The starting design is an 83-residue helical minibinder directed at a bacterial addiction module toxin of the HicA family.

Target sequence: MSGVIPSLSPKEVTSALERLGFTCHRQKGSHKIYVKDDHQVTVPFHAKDLKKGTLHQIIKGTGVSVEEFLKNL

Starting binder: SLNLTMAEILDLLKPVAQLAEDQGQNELADNIRGFVAAKRRTQEEKDVVVGGGYNFAFILRKRGMREEAAALEELLEALDKAQ

Structure prediction before any mutation:
């Protein structure tokens, strides 16, 4: 099921990742690396708001549905 | 100093796209190739390539391709810094 993804800040995204059980593994330049089990997600921290393409990639990387991700905002 | 130009980085991304395709990461390969071919590149497109690239480096390491992963990470660091 696809839905409309709001404009989100890096902090909003990383807070949701933490609620989903991801932890910050390391930082590489302007990007933070979050890991849970066999999943890795990379979040740019130089952007004020993350655009839809970047958000789609991040959410896909979590392995959960868009709906489940949004519940953790 | 080893300051790569965008043109140099784009050339080095071409074999990365092929490696991604060879490793079954077709979406990343498409994103890289689109980024390389674009006339004008946005920060969002750069973020997608950098983020996807780091995720691919993680996959490469899990598959025992440590040298390829390390080389990719160095290139991504250069891309992240490039204007």
């Amino acid at each position: 099921m696809s839905g409309v993804i709001p404009s989100l800040s890096p902090k909003e995204v990383t807070s949701a990742l933490e609620r989903l059980g991801f932890t910050c593994h390391r930082q590489k330049g302007s990007h933070k690396i979050y890991v849970k089990d066999d999943h890795q997600v990379t979040v740019p921290f130089h952007a004020k708001d993350l655009k839809k393409g970047t958000l789609h990639q991040i959410i896909k990387g979590t392995g959960v549905s868009v709906e489940e991700f949004l519940k953790n905002l | 100093s080893l300051n790569l130009t965008m043109a140099e980085i784009l050339d080095l991304l071409k074999p990365v796209a092929q490696l991604a395709e060879d490793q079954g990461q077709n979406e990343l390969a498409d994103n890289i190739r689109g980024f390389v071919a674009a006339k004008r590149r946005t920060q969002e497109e750069k973020d997608v390539v950098v983020g996807g690239g780091y995720n691919f480096a993680f996959i490469l390491r899990k598959r025992g391709m440590r040298e390829e992963a390390a080389a990719l990470e160095e290139l991504l660091e250069a891309l992240d810094k490039a204007q």

All structures here are modelled, and every effect on binding is computed from them rather than measured.

Binder helix 3 supplies most of the interface. Its Q43, E44, D47 and V48 meet a target patch formed by P44, H46, K51, G53 and Q57, while its V50, Y54, N55 and F58 lie against the target's strands. On the flanks, binder E27 in helix 2 pairs with target K60, and binder E73 and D80 in helix 4 reach target K28 and S30. Each mutant is made from the current lead, initially this design, and compared with it. All replacements are in the binder.

## Mutant 1

What does E44→D/V50→I, in helix 3, do to the starting design?

Result: Predicted binding is far stronger, and this becomes the current lead. The shorter D44 keeps the glutamate's contacts with target K51 and G53 and adds hydrogen bonds to the side chain and backbone of target T54. I50 rests against target H31 as valine did, with a little more hydrophobic bulk. Either replacement, or both, could supply the gain.

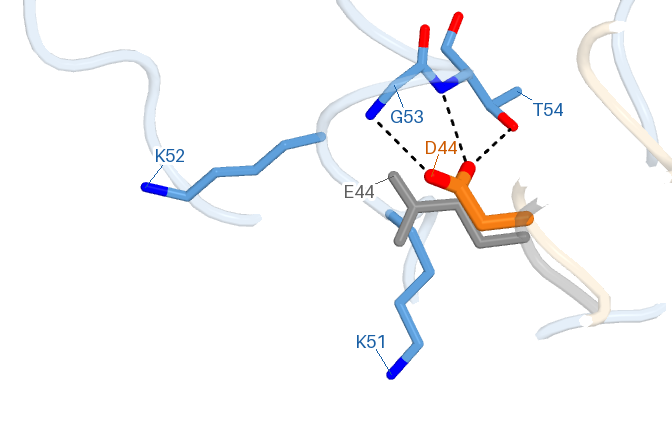
E44→D beside target K51, G53 and T54, with the old side chain gray, the new one orange and target residues blue. Throughout, dashed lines are the polar contacts of just the one model drawn; the text counts only contacts that most of the models share.

## Mutant 2

How does G51→S/L75→F fare?

Result: It ranks far lower. G51 in helix 3 only grazes target T42 and Q57, whereas serine presses on T42 and hydrogen-bonds to its backbone. Binder D44 loses its bond to the target G53 backbone. Position 75, in helix 4, has no lasting target contact either way. Serine may crowd a close approach, or phenylalanine may disturb the binder's own packing.

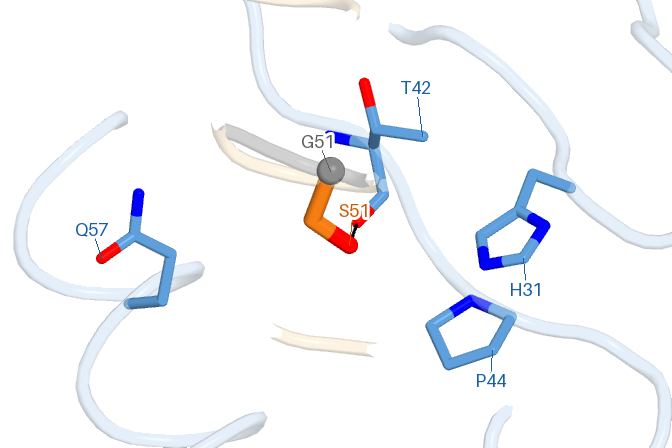
G51→S with target H31, T42, P44 and Q57.

## Mutant 3

What follows from reversing a charge in helix 4 with D80→R?

Result: The modelled interface deteriorates sharply. Aspartate hydrogen-bonds to the side chain and backbone of target S30; arginine instead lies against target K28 and H31. The salt bridge from binder E73 to target K28 disappears, as do contacts from binder D44 and Y54. A long, positive side chain probably fits poorly beside that lysine.

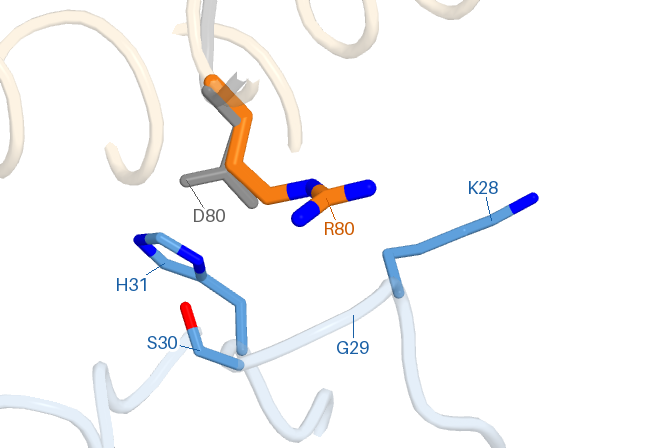
D80→R near target K28, G29, S30 and H31.

## Mutant 4

Where does V48→Y/E73→D/D80→H rank?

Result: Far below the current lead. Y48 adds packing against target Q57, and H80 still bonds to the target S30 backbone, though not its side chain. The shortened D73 scarcely reaches target K28, giving up the salt bridge, and binder D44 loses its hydrogen bonds to target G53 and T54. The added packing seems a poor trade for these polar contacts.

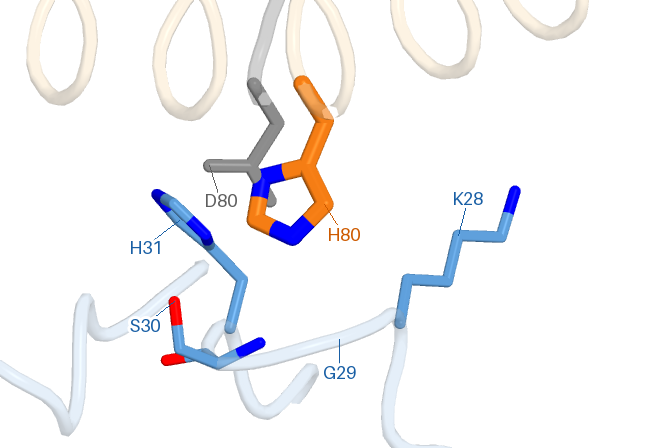
D80→H against target residues K28 through H31.

## Mutant 5

What is the effect of D44→Q/Y54→T/K62→N along helix 3?

Result: The combination is predicted to be very harmful. The binder cannot be placed reliably, so its new contacts are unknown. In the current lead, D44 bonds to target G53 and T54, Y54 covers target K28, I33 and T42, and K62 only brushes target D38. The first two have more to lose, but their effects are not separated.

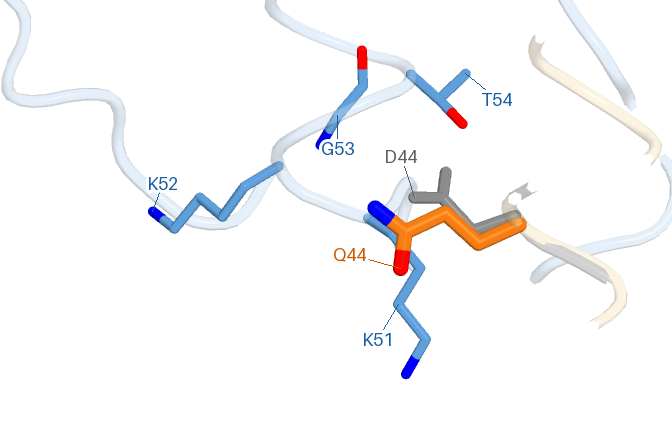
D44→Q with target K51, G53 and T54.

## Mutant 6

Does exchanging an amide for an acid, N55→D, matter?

Result: The modelled interface improves, making this the current lead. N55 hydrogen-bonds to target T42. Aspartate retains that bond, adds others to target Q40 and the T42 backbone, and nestles against target Q40 and V41. A carboxylate accepts hydrogen bonds through both oxygens, which plausibly suits the donors on this strand. Nearby, binder F58 gains contact with target H39.

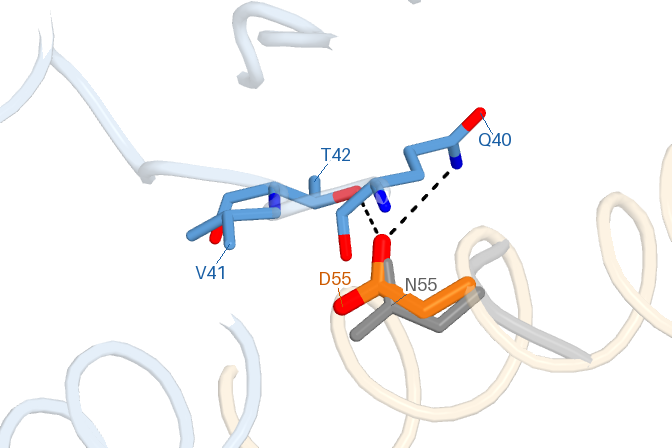
N55→D beside target Q40, V41 and T42.

## Mutant 7

What happens when D44→S/D47→F/D55→T replaces three acids in helix 3?

Result: Predicted binding is much weaker, and no dependable binding arrangement emerges. In the current lead, these aspartates hydrogen-bond to target residues including T54, H46 and T42, respectively. Changing them together probably removes polar anchors along much of the helix.

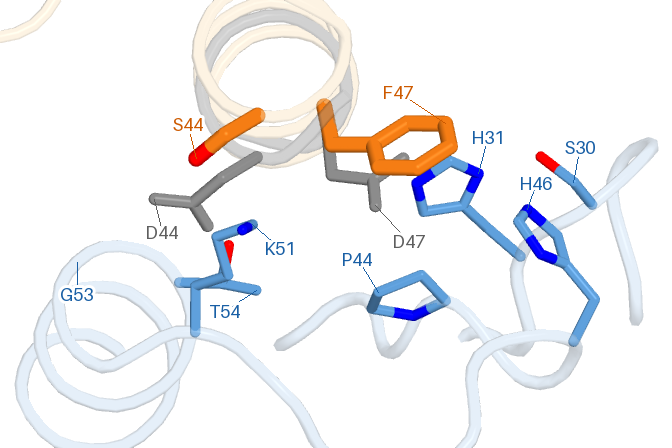
D47→F and D44→S with target P44, H46, K51 and T54.

## Mutant 8

How does D47→T perform alone?

Result: It is expected to reduce affinity greatly. Threonine still touches target P44 and gains a backbone hydrogen bond to target H31, but the aspartate's bond to target H46 is gone. Binder Q43 also stops packing against that histidine. A new salt bridge from binder D44 to target K51 does not compensate, suggesting that the hold on target H46 matters.

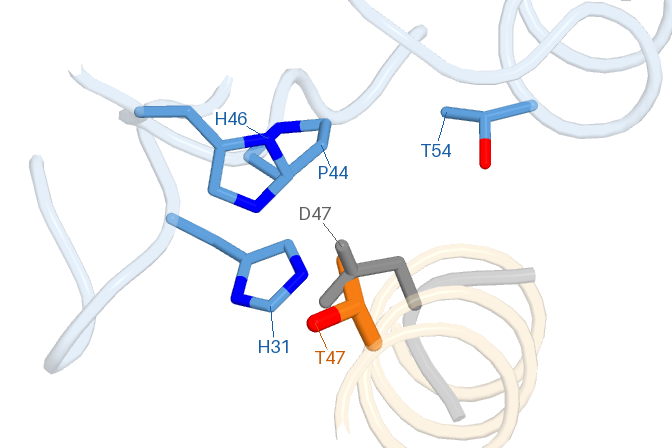
D47→T among target H31, P44, H46 and T54.

## Mutant 9

What comes of N31→L/D44→S?

Result: The mutant ranks much lower. Position 31, in helix 2, only skims target Q57 with either side chain. S44 stays against target K51 but lacks the aspartate's hydrogen bonds to target G53 and T54, and binder V48 and D55 lose some packing. Serine may be too short or lack a useful charge, although leucine could contribute too.

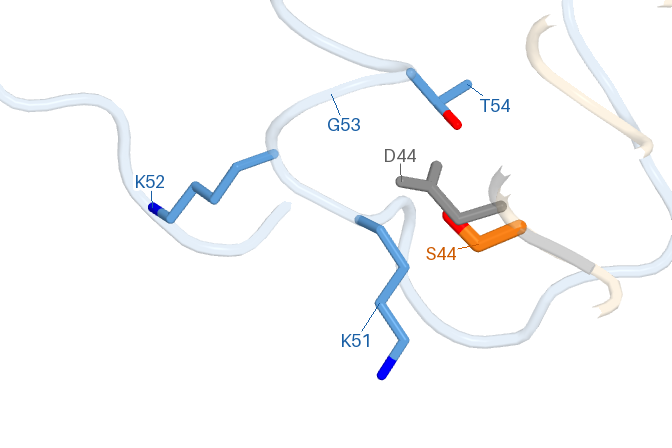
D44→S near target K51, G53 and T54.

## Mutant 10

How does the interface respond to I50→H/F58→L/D80→N?

Result: It deteriorates severely in the model, leaving the binder's placement uncertain. Previously, I50 leans on target H31, F58 spreads across target V35, D38, H39 and Q40, and D80 bonds to target S30. Leucine may cover its patch less well than an aromatic ring, but no single replacement can be blamed.

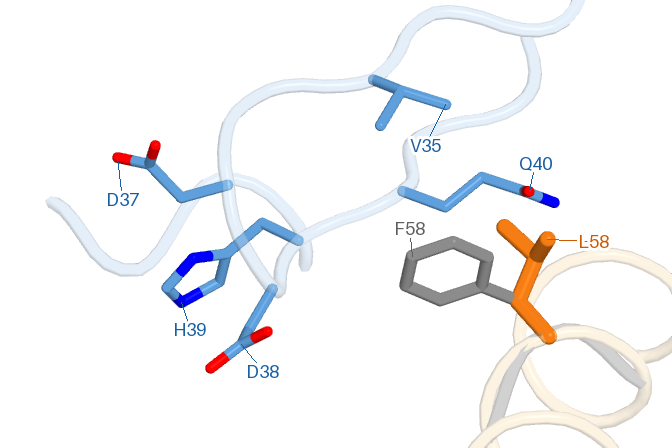
F58→L, laid onto the earlier design's pose, with target V35, D38, H39 and Q40.

## Mutant 11

What do the adjacent replacements Y54→Q/D55→V do?

Result: They are predicted to be highly harmful, and the model settles on no trustworthy complex. Glutamine lacks the ring that lies across target K28, I33 and T42, while valine's side chain cannot hydrogen-bond to target Q40 or T42. Both ways of gripping the strands are probably compromised.

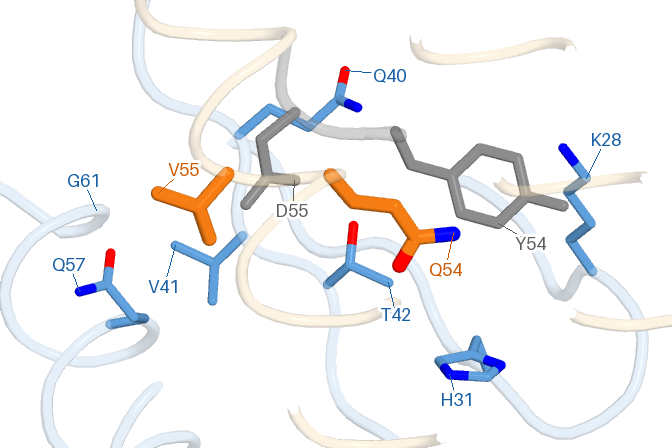
D55→V and Y54→Q with target K28, Q40, V41 and T42.

## Mutant 12

What about Y54→V by itself?

Result: Predicted binding is far weaker. Changing this residue alone is enough to leave the binder without a reliable placement. Valine is hydrophobic but short and branched, so it presumably cannot span target K28, I33 and T42 as tyrosine does.

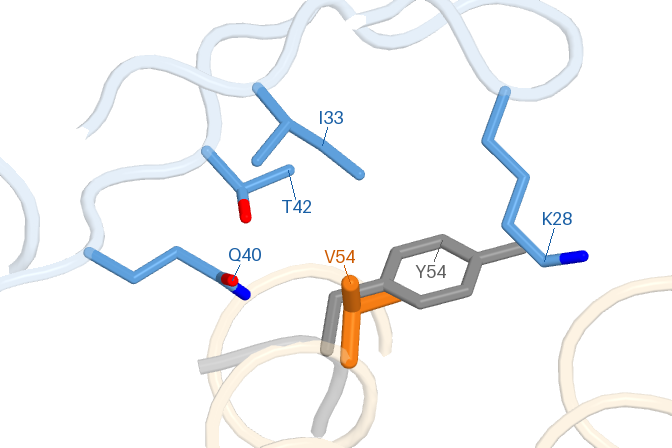
Y54→V facing target K28, I33, Q40 and T42.

## Mutant 13

How does E27→D/D44→E/V48→N compare?

Result: It ranks higher and becomes the current lead. D27 keeps the salt bridge to target K60 but drops a hydrogen bond to target H56. E44 holds target K51 and G53 while releasing target T54. N48 now hydrogen-bonds to that threonine, which valine's side chain cannot do, and packs against target Q57; binder N31 also gains a bond to that glutamine. Asparagine may take over part of position 44's role, though its effect is not isolated.

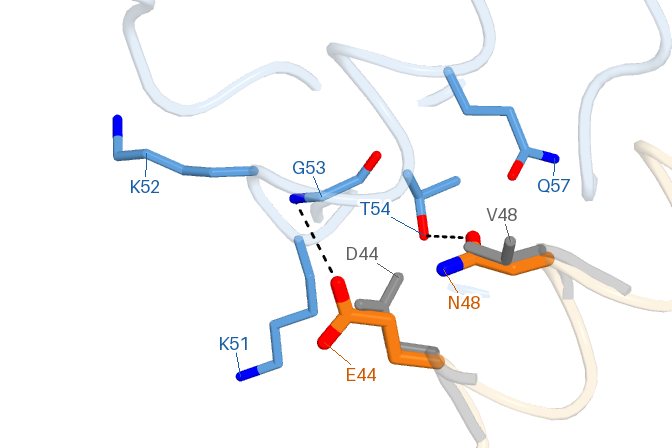
D44→E and V48→N beside target K51, G53, T54 and Q57.

## Mutant 14

What is predicted for N48→L/G52→S?

Result: Weaker binding is expected. Leucine still touches target Q57 but loses the asparagine's hydrogen bond to target T54 and the backbone bond to target Q57. Serine presses on that glutamine where glycine hardly reached it, and binder N31 loses its bond there. Packing appears not to make up for this polar network.

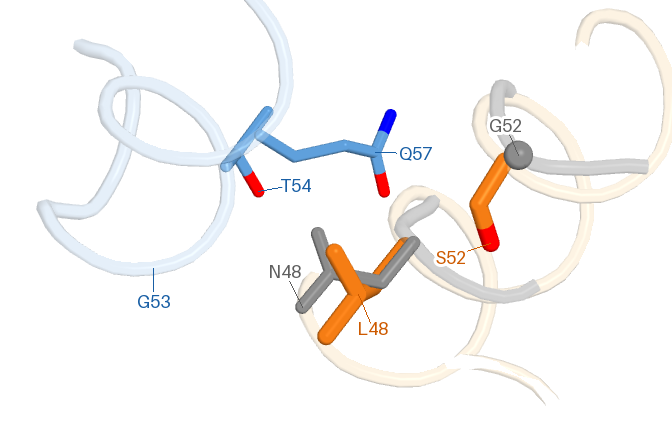
N48→L and G52→S with target G53, T54 and Q57.

## Mutant 15

What happens when N48→V/I50→V/D55→N restores three starting residues?

Result: The mutant ranks far lower. V48 touches target T54 without hydrogen-bonding to it, and V50 still meets target H31. N55 keeps a bond to target T42 but loses those to its backbone and to target Q40. The thinner hydrogen bonding offers a likely explanation, with the share of position 50 unresolved.

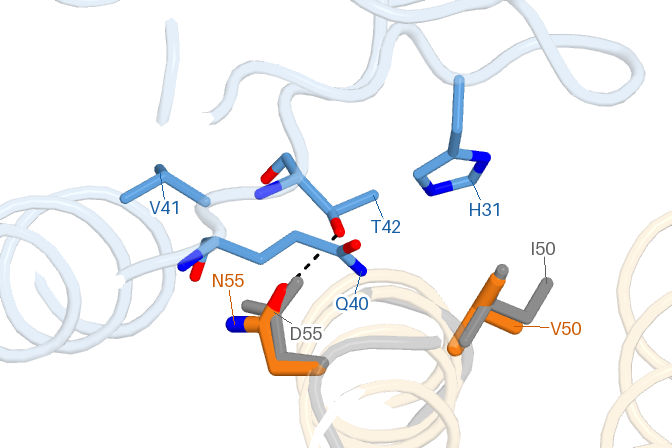
D55→N and I50→V with target H31, Q40, V41 and T42.

## Mutant 16

How does G51→S/K62→R affect the current lead?

Result: The pair is predicted to be harmful. Serine again presses against target T42, where glycine leaves room. R62 lies against target D38 but lacks the lysine's hydrogen bond to its backbone. Both mutants containing S51 rank lower, which hints at crowding, although each carries another replacement.

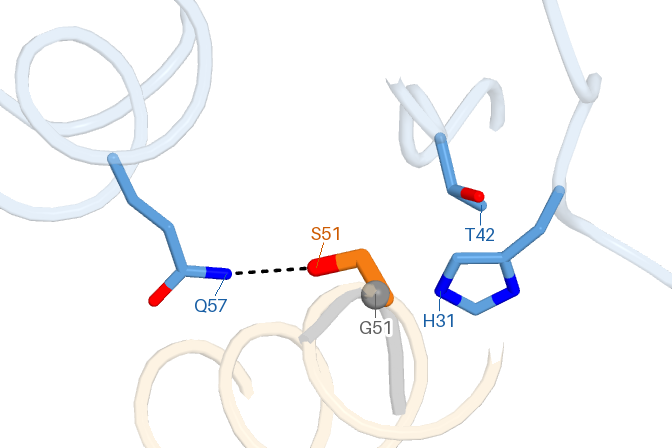
G51→S near target H31, T42 and Q57.

## Mutant 17

Where does D27→E/D55→M/K62→R stand?

Result: Predicted binding is much weaker. E27 preserves the salt bridge to target K60, while R62 again gives up the bond to the target D38 backbone. Methionine offers only a backbone hydrogen bond to target Q40 in place of the aspartate's network, and binder Y54 loses its own bond there. New contacts elsewhere, including with target H31, do not offset the losses. Position 55 is the likeliest cause, but is not tested alone here.

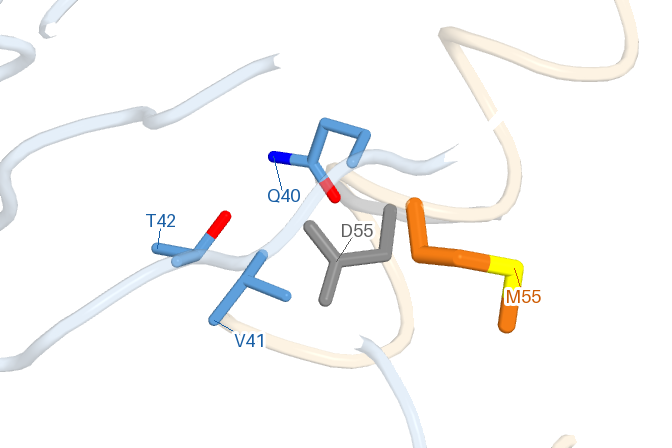
D55→M beside target Q40, V41 and T42.

## Mutant 18

What is the outcome of D27→Y/I50→T?

Result: It is expected to reduce affinity substantially. Tyrosine rests on target Q57 and gives up the salt bridge to target K60. Threonine exchanges isoleucine's packing against target H31 for a hydrogen bond. The lost charge pair, the lost hydrophobic contact or both may be responsible.

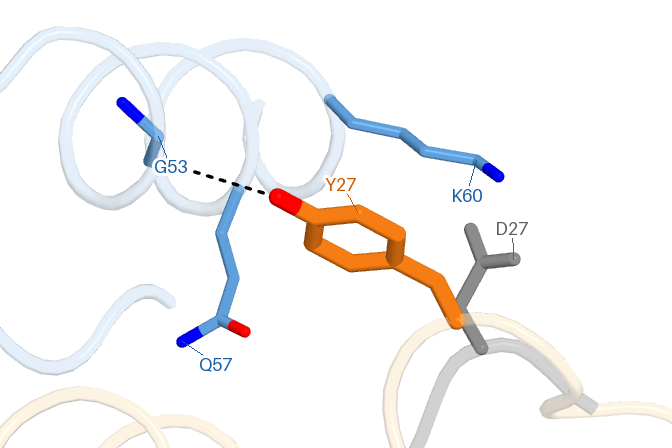
D27→Y with target G53, Q57 and K60.

## The overall lead

Mutant 13 ranks highest overall, far above the start, and its interface is predicted with confidence. It carries E27→D/V48→N/V50→I/N55→D, with position 44 back at its original glutamate.

Final binder: SLNLTMAEILDLLKPVAQLAEDQGQNDLADNIRGFVAAKRRTQEEKDNVIGGGYDFAFILRKRGMREEAAALEELLEALDKAQ

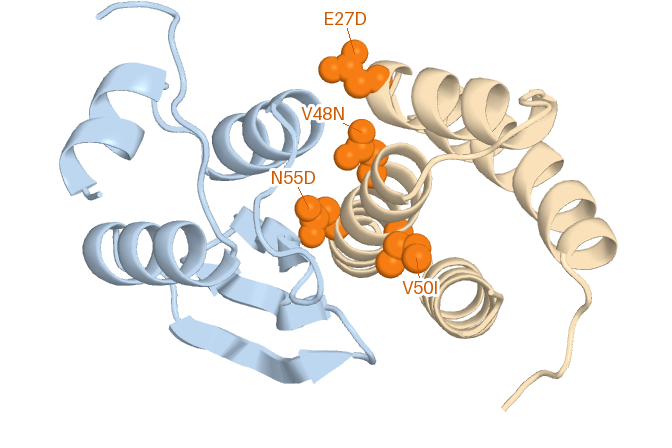
The final complex, with the target pale blue, the binder pale orange and side chains that differ from the start as orange spheres.

## What this target wants

The predictions favor a binder whose helix 3 combines aromatic packing with short polar side chains. Single replacements give the clearest evidence: a large ring at Y54 to cover target K28, I33 and T42, an aspartate at 55 for target Q40 and T42, and another at 47 for target H46. In helix 4, D80 is favored for hydrogen bonding to target S30.

Combined replacements suggest, less firmly, an acid at binder position 44 near target K51 and G53, asparagine at 48 for target T54, isoleucine at 50 against target H31, and phenylalanine at 58. On the flanks, they favor acids at binder positions 27 and 73 that can reach target K60 and K28.

The predictions argue against shrinking binder Y54, putting threonine at 47 or placing arginine at 80. More tentatively, they discourage enlarging binder G51, or trading the hydrogen bonds at 48 and 55 for hydrophobic bulk.